The target is the DUF1033 domain-containing protein from Granulicatella balaenopterae.

Target sequence: MFQVKVMRGYSEPWWFFEDWQEDVINSQSYQGLATAKIAFNQLKEEYKVQFDHMKAKNNYCIAFWNDNDIEFCEECDDDVQIFTGILIVDQNNQLVIEKEVGEKSVKES

Starting nanobody, numbered sequentially: QVQLQESGGGLVQAGGSLRLSCAVSGITVSSAIMYWYRQAPGKQRELVAIIFLSGFILYADSAKGRFTISRDNTKNTVYLQMDNLKPEDTAVYYCNAQYKLRNYWGQGTQVTVSS

Predicted structure:
């Protein structure tokens, strides 16, 4: 069971601060990772057209933003950049990371 | 004001067909990612189908082969054609639009499939 999530908030999707799920604006469940990847990639291509900037932390954790999408944060007493994130998580809400096959012997994961 | 209005639900015998409609106002349906969800009593809301901005379509496994999502830009309406209905398809069906990262929901339409 995999979920493709869309997040919107004051930080990129890969930080996973406490209560990070309150920033989730859409979540879709899929039985298989292959189908979740198809949905994720479709969102990625649509968002690439809509946003000025994109930064990926991993294959399936990407932040998007527009320079003018800024909101006053009373707690910060300042304007903050709003980010939109897309990610795939497993049933334990852990980020799906796909590694290159040829580098498996170098990493512990 | 973005508004979604579902219609076309009702009581139908198993094996029958229904076509749901989601009339949209305030935005064009081609500018939003359009979803159909359903929720049976005591269960979580589950995805049925998605039509993306490009027109790419994705179905939940329970819907694949039996249900067809479509979009009519001239009527600003999204449809869900449901064929070979089963008692397990009994639920309230919801239309959802994700437009500029905001979610808009209709009120739902009841589908009841009797055996």
């Amino acid at each position: 069971m995999f979920q493709v999530k869309v997040m919107r908030g004051y930080s990129e999707p890969w930080w996973f601060f406490e209560d990070w799920q309150e920033d989730v604006i859409n979540s879709q469940s899929y039985q298989g990772l292959a189908t979740a990847k198809i949905a994720f990639n479709q969102l990625k291509e649509e968002y690439k057209v809509q946003f000025d900037h994109m930064k990926a932390k991993n294959n399936y954790c990407i932040a998007f933003w527009n320079d003018n999408d800024i909101e006053f944060c009373e707690e910060c007493d300042d304007d903050v950049q709003i980010f939109t994130g897309i990610l795939i998580v497993d049933q334990n809400n852990q980020l799906v990371i796909e590694k290159e096959v040829g580098e498996k012997s170098v990493k512990e994961s | 004001q973005v508004q979604l209005q579902e219609s076309g639900g009702g009581l139908v015998q198993a094996g029958g067909s229904l076509r749901l409609s989601c009339a949209v106002s305030g935005i064009t349906v081609s500018s939003a990612i359009m979803y159909w969800y359903r929720q049976a009593p005591g269960k979580q809301r589950e995805l049925v189908a998605i039509i993306f901005l490009s027109g790419f379509i994705l179905y939940a496994d329970s819907a694949k082969g039996r249900f067809t999502i479509s979009r009519d830009n001239t009527k600003n309406t999204v449809y869900l054609q449901m064929d070979n209905l089963k008692p397990e398809d009994t639920a309230v069906y919801y239309c959802n639009a994700q437009y500029k990262l905001r979610n808009y929901w209709g009120q739902g339409t009841q589908v009841t499939v009797s055996s």

All structures and binding effects here are computed rather than measured, and may be mistaken.

## Step 1: position 33

Q: Binder Ile33, in CDR1, only grazes target Leu43 and Glu46. What does leucine in its place do?

A: The replacement is computed to be unfavorable, so the starting design remains the parent, the best design so far. No reliable pose emerges, and the faint original contacts do not explain why.

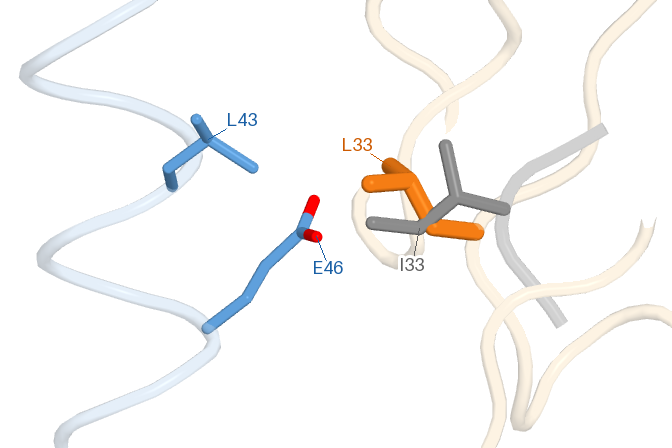
Leucine (orange) in place of Ile33 (gray), with target Leu43 and Glu46 (blue). Dashes in these pictures mark polar contacts in a single prediction; some don't hold up in repeat predictions, and the text doesn't count them.

## Step 2: position 52

Q: In CDR2, Phe52 rests against the target's helical Gln42, Leu43 and Glu46. How does asparagine in its place fare?

A: It is computed to be unfavorable and is dropped. The binding arrangement is uncertain, but a small polar amide probably cannot cover the helix as the ring does.

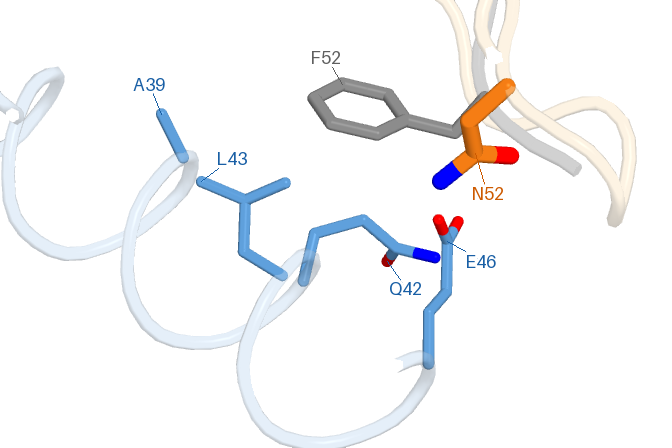
Asparagine in place of Phe52, overlaid on the parent's pose, with target Gln42, Leu43 and Glu46.

## Step 3: position 52

Q: What about tyrosine in place of Phe52, against the same three target residues?

A: The computed effect is unfavorable, and the parent stays. No dependable pose results. Tyrosine adds only a hydroxyl, so the site may lack room or a partner for it.

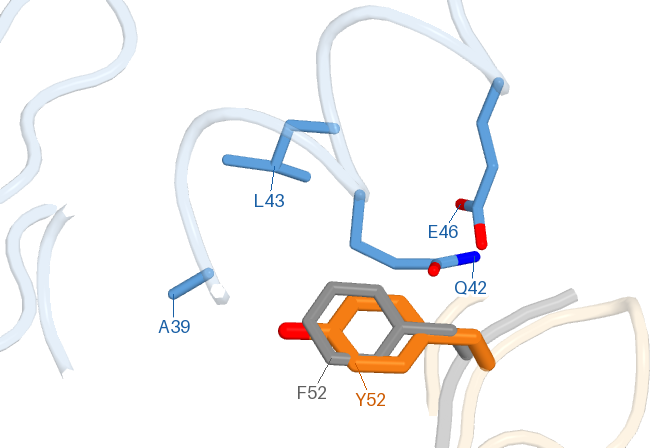
Tyrosine in place of Phe52, overlaid on the parent's pose, with target Ala39, Gln42 and Leu43.

## Step 4: positions 35, 52 and 101

Q: Binder Tyr35 touches target Gln28, Phe52 meets the helix, and Leu101 contacts target Arg8, Ile25, Tyr47, Phe51 and Thr84. What follows from glycine in place of both Tyr35 and Phe52, with valine in place of Leu101?

A: The trio is computed to be unfavorable and is discarded. The binder cannot be placed reliably, plausibly because so much packing surface is removed, though no one replacement can be blamed.

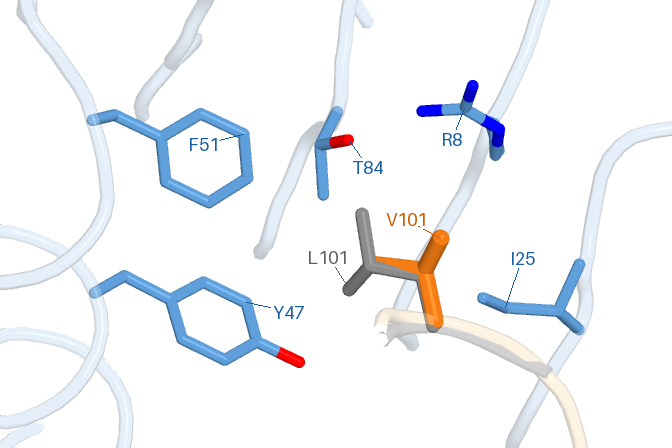
Valine in place of Leu101, overlaid on the parent's pose, with target Arg8, Ile25 and Phe51.

## Step 5: positions 50 and 101

Q: Binder Ile50 brushes target Gln28 and Tyr30, while Leu101 occupies the patch around target Arg8. How do tyrosine in place of Ile50 and methionine in place of Leu101 fare?

A: They are computed to be unfavorable, and neither is kept. Their contacts are uncertain; the longer side chains may crowd the interface.

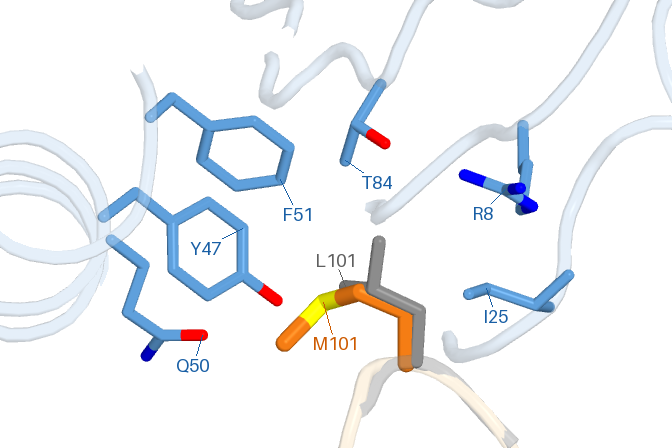
Methionine in place of Leu101, overlaid on the parent's pose, with target Arg8, Tyr47 and Phe51.

## Step 6: positions 52 and 53

Q: Beside Phe52 on the target helix, binder Leu53 touches target Glu46 and hydrogen-bonds to it through the backbone. What comes of tyrosine in place of Phe52 and histidine in place of Leu53?

A: The parent stays, as the pair is computed to be unfavorable. No clear pose emerges. Tyrosine alone does likewise, so histidine's effect is unknown.

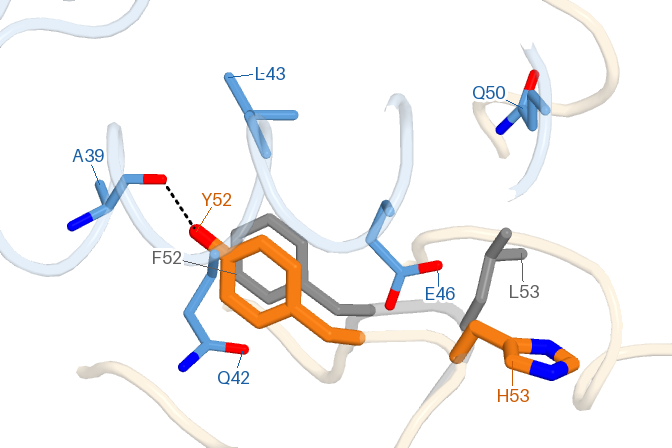
Tyrosine and histidine in place of Phe52 and Leu53, with target Gln42, Glu46 and Gln50.

## Step 7: position 53

Q: What does valine in place of Leu53, against target Glu46, do?

A: It is computed to be about neutral, and leucine stays. Valine preserves both the packing and the backbone hydrogen bond, which probably explains the tolerance.

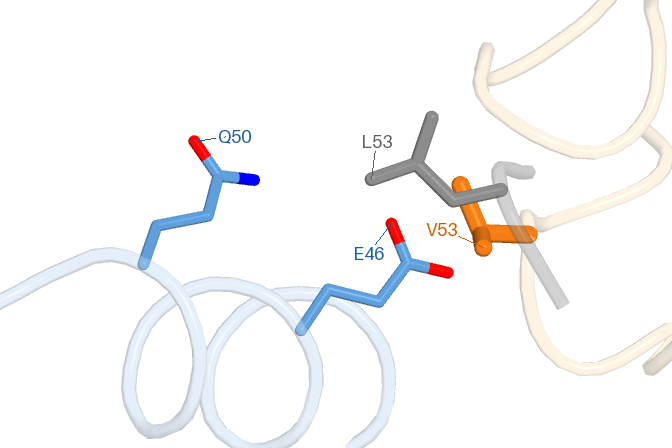
Valine in place of Leu53, with target Glu46 and Gln50.

## Step 8: position 52

Q: How does methionine fare in place of Phe52, which lies on target Gln42, Leu43 and Glu46?

A: Computed to be unfavorable, it is set aside. There is no trustworthy pose, but hydrophobicity alone seems insufficient: the flat, rigid ring may matter.

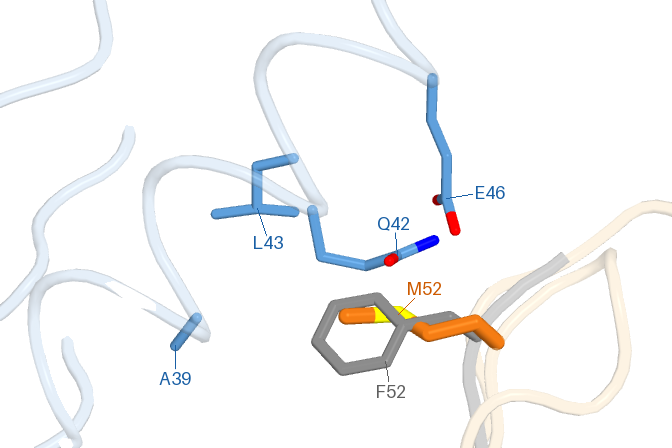
Methionine in place of Phe52, overlaid on the parent's pose, with target Gln42, Leu43 and Glu46.

## Step 9: positions 35, 53 and 98

Q: Binder Tyr35 and Leu53 touch target Gln28 and Glu46 respectively, and CDR3's Gln98 skims target Val6, Asn26 and Tyr47. What happens with phenylalanine in place of Tyr35, methionine in place of Leu53 and leucine in place of Gln98?

A: The combination is computed to be strongly favorable and becomes the parent. Phe35 still touches target Gln28, Met53 keeps its hold on target Glu46 while reaching Gln50, and Leu98 settles against target Asn26. Binder Ser54 and Asn103 gain hydrogen bonds to target Glu46 and Asn26 respectively, while binder Tyr37 loses its bond to target Gln28. Broader packing and the new bonds probably help, but the credit cannot be divided.

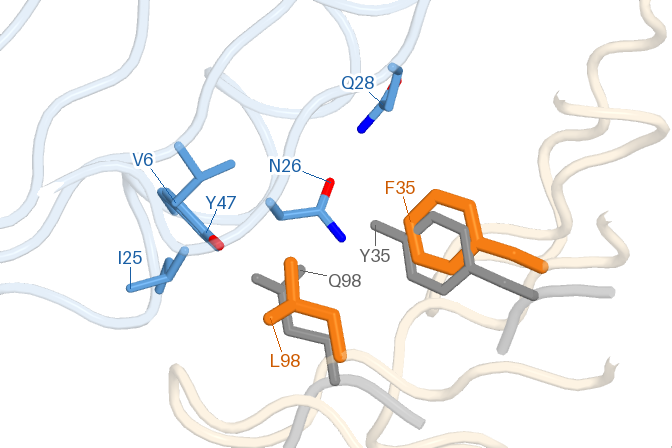
Leucine in place of Gln98 and phenylalanine in place of Tyr35, with target Asn26 and Gln28.

## Step 10: position 101

Q: In CDR3, Leu101 now contacts target Arg8, Ile25, Phe51 and Thr84. What does aspartate in its place do?

A: It is computed to be favorable and is carried forward. Asp101 still touches target Arg8 and Thr84 and forms a salt bridge with that arginine. Binder Lys100 adds a backbone hydrogen bond to target Tyr47, and binder Asn103 meets target Ile25. These gains apparently outweigh two like-charge pairings: binder Asp101 near target Asp69, and binder Arg102 near target Arg8.

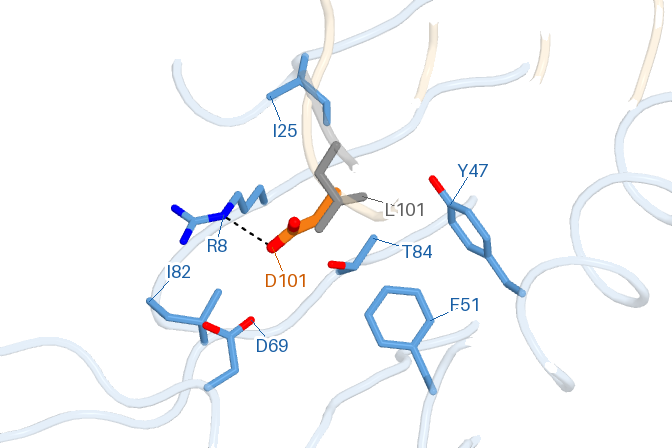
Aspartate in place of Leu101, with target Arg8, Asp69 and Thr84.

## Step 11: positions 54, 56 and 101

Q: The binder's Ser54 hydrogen-bonds to target Gln42 and Glu46, its Phe56 lies on target Ile38 and Gln42, and its Asp101 pairs with target Arg8. What about aspartate in place of Ser54, tyrosine in place of Phe56 and glutamate in place of Asp101?

A: The set is computed to be strongly unfavorable and is dropped. Without a reliable pose the cause is open, though repulsion between binder Asp54 and target Glu46 is plausible.

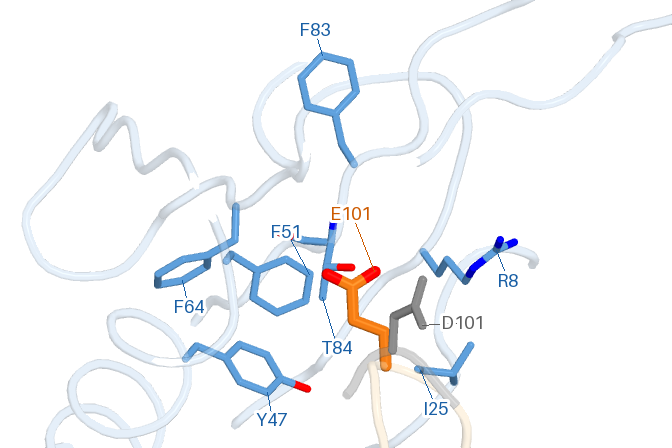
Glutamate in place of Asp101, overlaid on the parent's pose, with target Arg8 and Thr84.

## Step 12: positions 52 and 56

Q: Binder Phe52 and Phe56 together cover target Ile38, Ala39, Gln42, Leu43 and Glu46. What follows from threonine in place of Phe52 and glycine in place of Phe56?

A: The computed effect is strongly unfavorable, so both rings stay. No convincing pose is found, probably because much of the packing along the helix disappears.

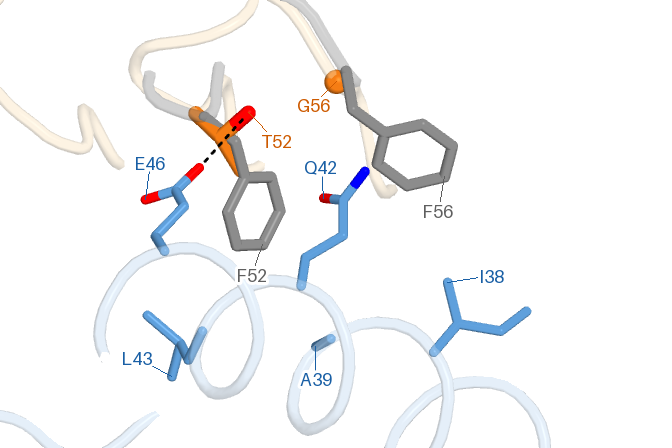
Threonine and glycine in place of Phe52 and Phe56, with target Ile38, Gln42 and Glu46.

## Step 13: positions 52 and 98

Q: Binder Phe52 touches target Ala39, Gln42, Leu43 and Glu46, and binder Leu98 touches target Asn26. How do tyrosine in place of Phe52 and phenylalanine in place of Leu98 fare?

A: They are computed to be strongly unfavorable, leaving the parent unchanged. Phe98 spreads over target Val6, Ile25 and Asn26, but Tyr52 loses target Ala39 and Leu43. The binder shifts, giving up contacts with target Ser27, Tyr30 and Gln50. Either larger side chain could be displacing it.

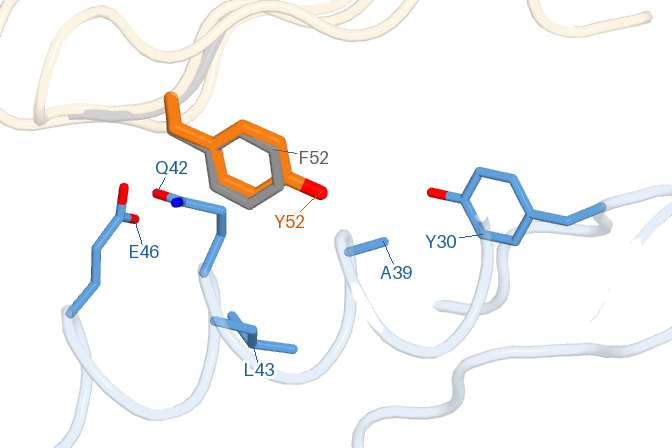
Tyrosine in place of Phe52, with target Ala39, Gln42, Leu43 and Glu46.

## Step 14: position 52

Q: On that same stretch of target helix, what does serine in place of Phe52 do?

A: Serine is computed to be strongly unfavorable and is not kept. Its contacts cannot be assigned, but it is probably too small and polar to stand in for the ring.

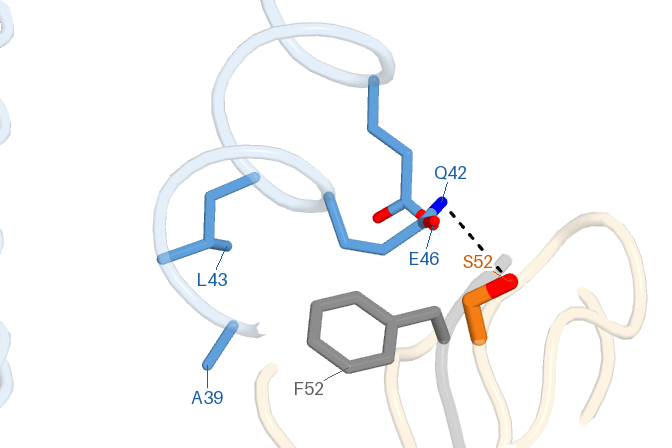
Serine in place of Phe52, with target Ala39, Gln42, Leu43 and Glu46.

## Step 15: positions 58 and 99

Q: In CDR2, Leu58 sits against target Ile38 and Ala39, while CDR3's Tyr99 has no lasting target contact. What comes of methionine in place of Leu58 and aspartate in place of Tyr99?

A: The pair is computed to be favorable, giving a new parent. Met58 keeps the same partners, and Asp99 makes no persistent contact. Binder Lys100 and Asn103 gain packing against target Phe51 and Asn26 respectively, while Phe52 loses target Leu43. CDR3 may settle differently, but the contacts do not clearly explain the gain.

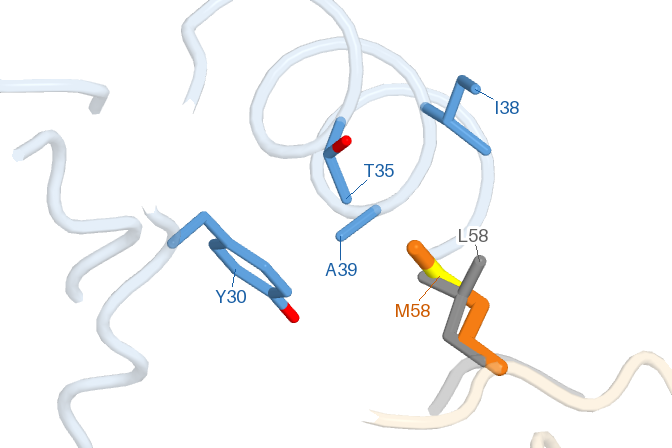
Methionine in place of Leu58, with target Tyr30, Thr35, Ile38 and Ala39.

## Step 16: position 56

Q: Binder Phe56 leans on target Ile38 and Gln42. What about tyrosine in its place?

A: Little change is computed, and the parent stays. Tyr56 keeps both contacts, although binder Ser54 loses a hydrogen bond to target Glu46. This site seems to have room for a hydroxyl.

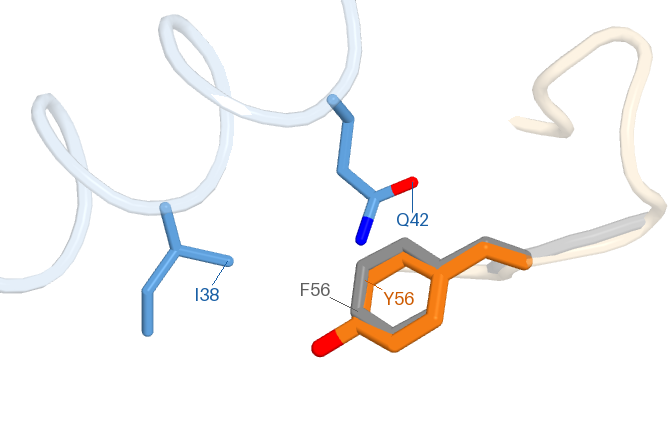
Tyrosine in place of Phe56, with target Ile38 and Gln42.

## Step 17: positions 35 and 53

Q: Binder Phe35 touches target Gln28, and binder Met53 spans target Glu46 and Gln50. What happens with tyrosine in place of Phe35 and serine in place of Met53?

A: Together they are computed to be unfavorable and are discarded. Tyr35 keeps its contact, while Ser53 retains the backbone bond but trades its packing for another hydrogen bond to target Glu46. Among other changes, binder Phe52 loses target Ala39, and binder Ser54 loses its backbone bond to target Glu46. The losses may outweigh the polar gain, though neither replacement is isolated.

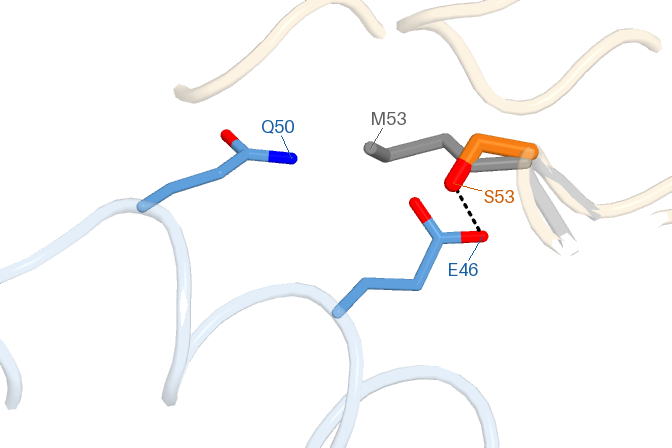
Serine in place of Met53, with target Glu46 and Gln50.

## Step 18: position 52

Q: In this parent, Phe52 contacts target Ala39, Gln42 and Glu46. How does tyrosine in its place fare?

A: It is computed to be strongly unfavorable, so phenylalanine stays. No reliable pose appears, again suggesting that the hydroxyl fits poorly.

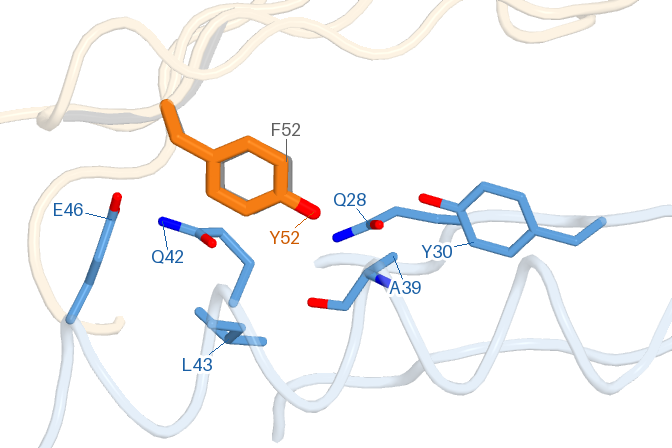
Tyrosine in place of Phe52, overlaid on the parent's pose, with target Ala39, Gln42 and Glu46.

## What the predictions favor

The best design comes from step 15 and carries Phe35, Met53, Met58, Leu98, Asp99 and Asp101. It is computed to be far more favorable than the start, with a confidently modelled interface.

Final sequence: QVQLQESGGGLVQAGGSLRLSCAVSGITVSSAIMFWYRQAPGKQRELVAIIFMSGFIMYADSAKGRFTISRDNTKNTVYLQMDNLKPEDTAVYYCNALDKDRNYWGQGTQVTVSS

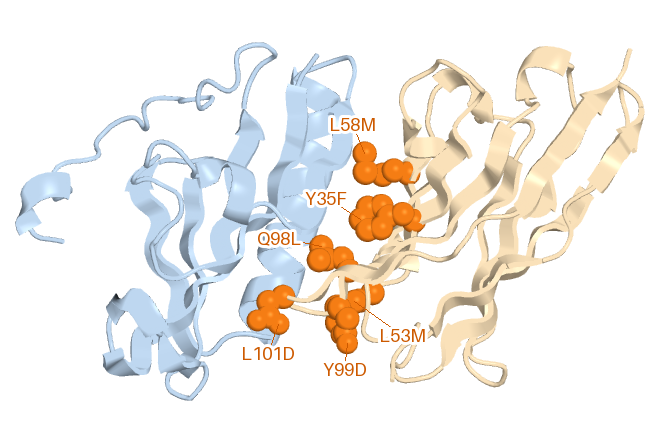
The final complex, with the target pale blue, the binder pale orange and side chains that differ from the start as orange spheres.

Along the target helix, the predictions favor phenylalanine at binder position 52, an aromatic ring at 56, and hydrophobic side chains at 53 and 58. Binder Ser54 supplies hydrogen bonds to target Gln42 and Glu46.

On the target's strands, they favor aspartate at binder position 101, paired with target Arg8, the only gain traced to a single replacement. Binder Phe35 and Leu98, favored as part of a group, cover target Gln28 and Asn26, with binder Asn103 hydrogen-bonding alongside.

Above all, the predictions argue against replacing Phe52, even with tyrosine. They also disfavor leucine at binder position 33 and, on the weaker evidence of combined replacements, aspartate at 54, serine at 53, glycine at 35 or 56, and bulky rings at 50 or 98.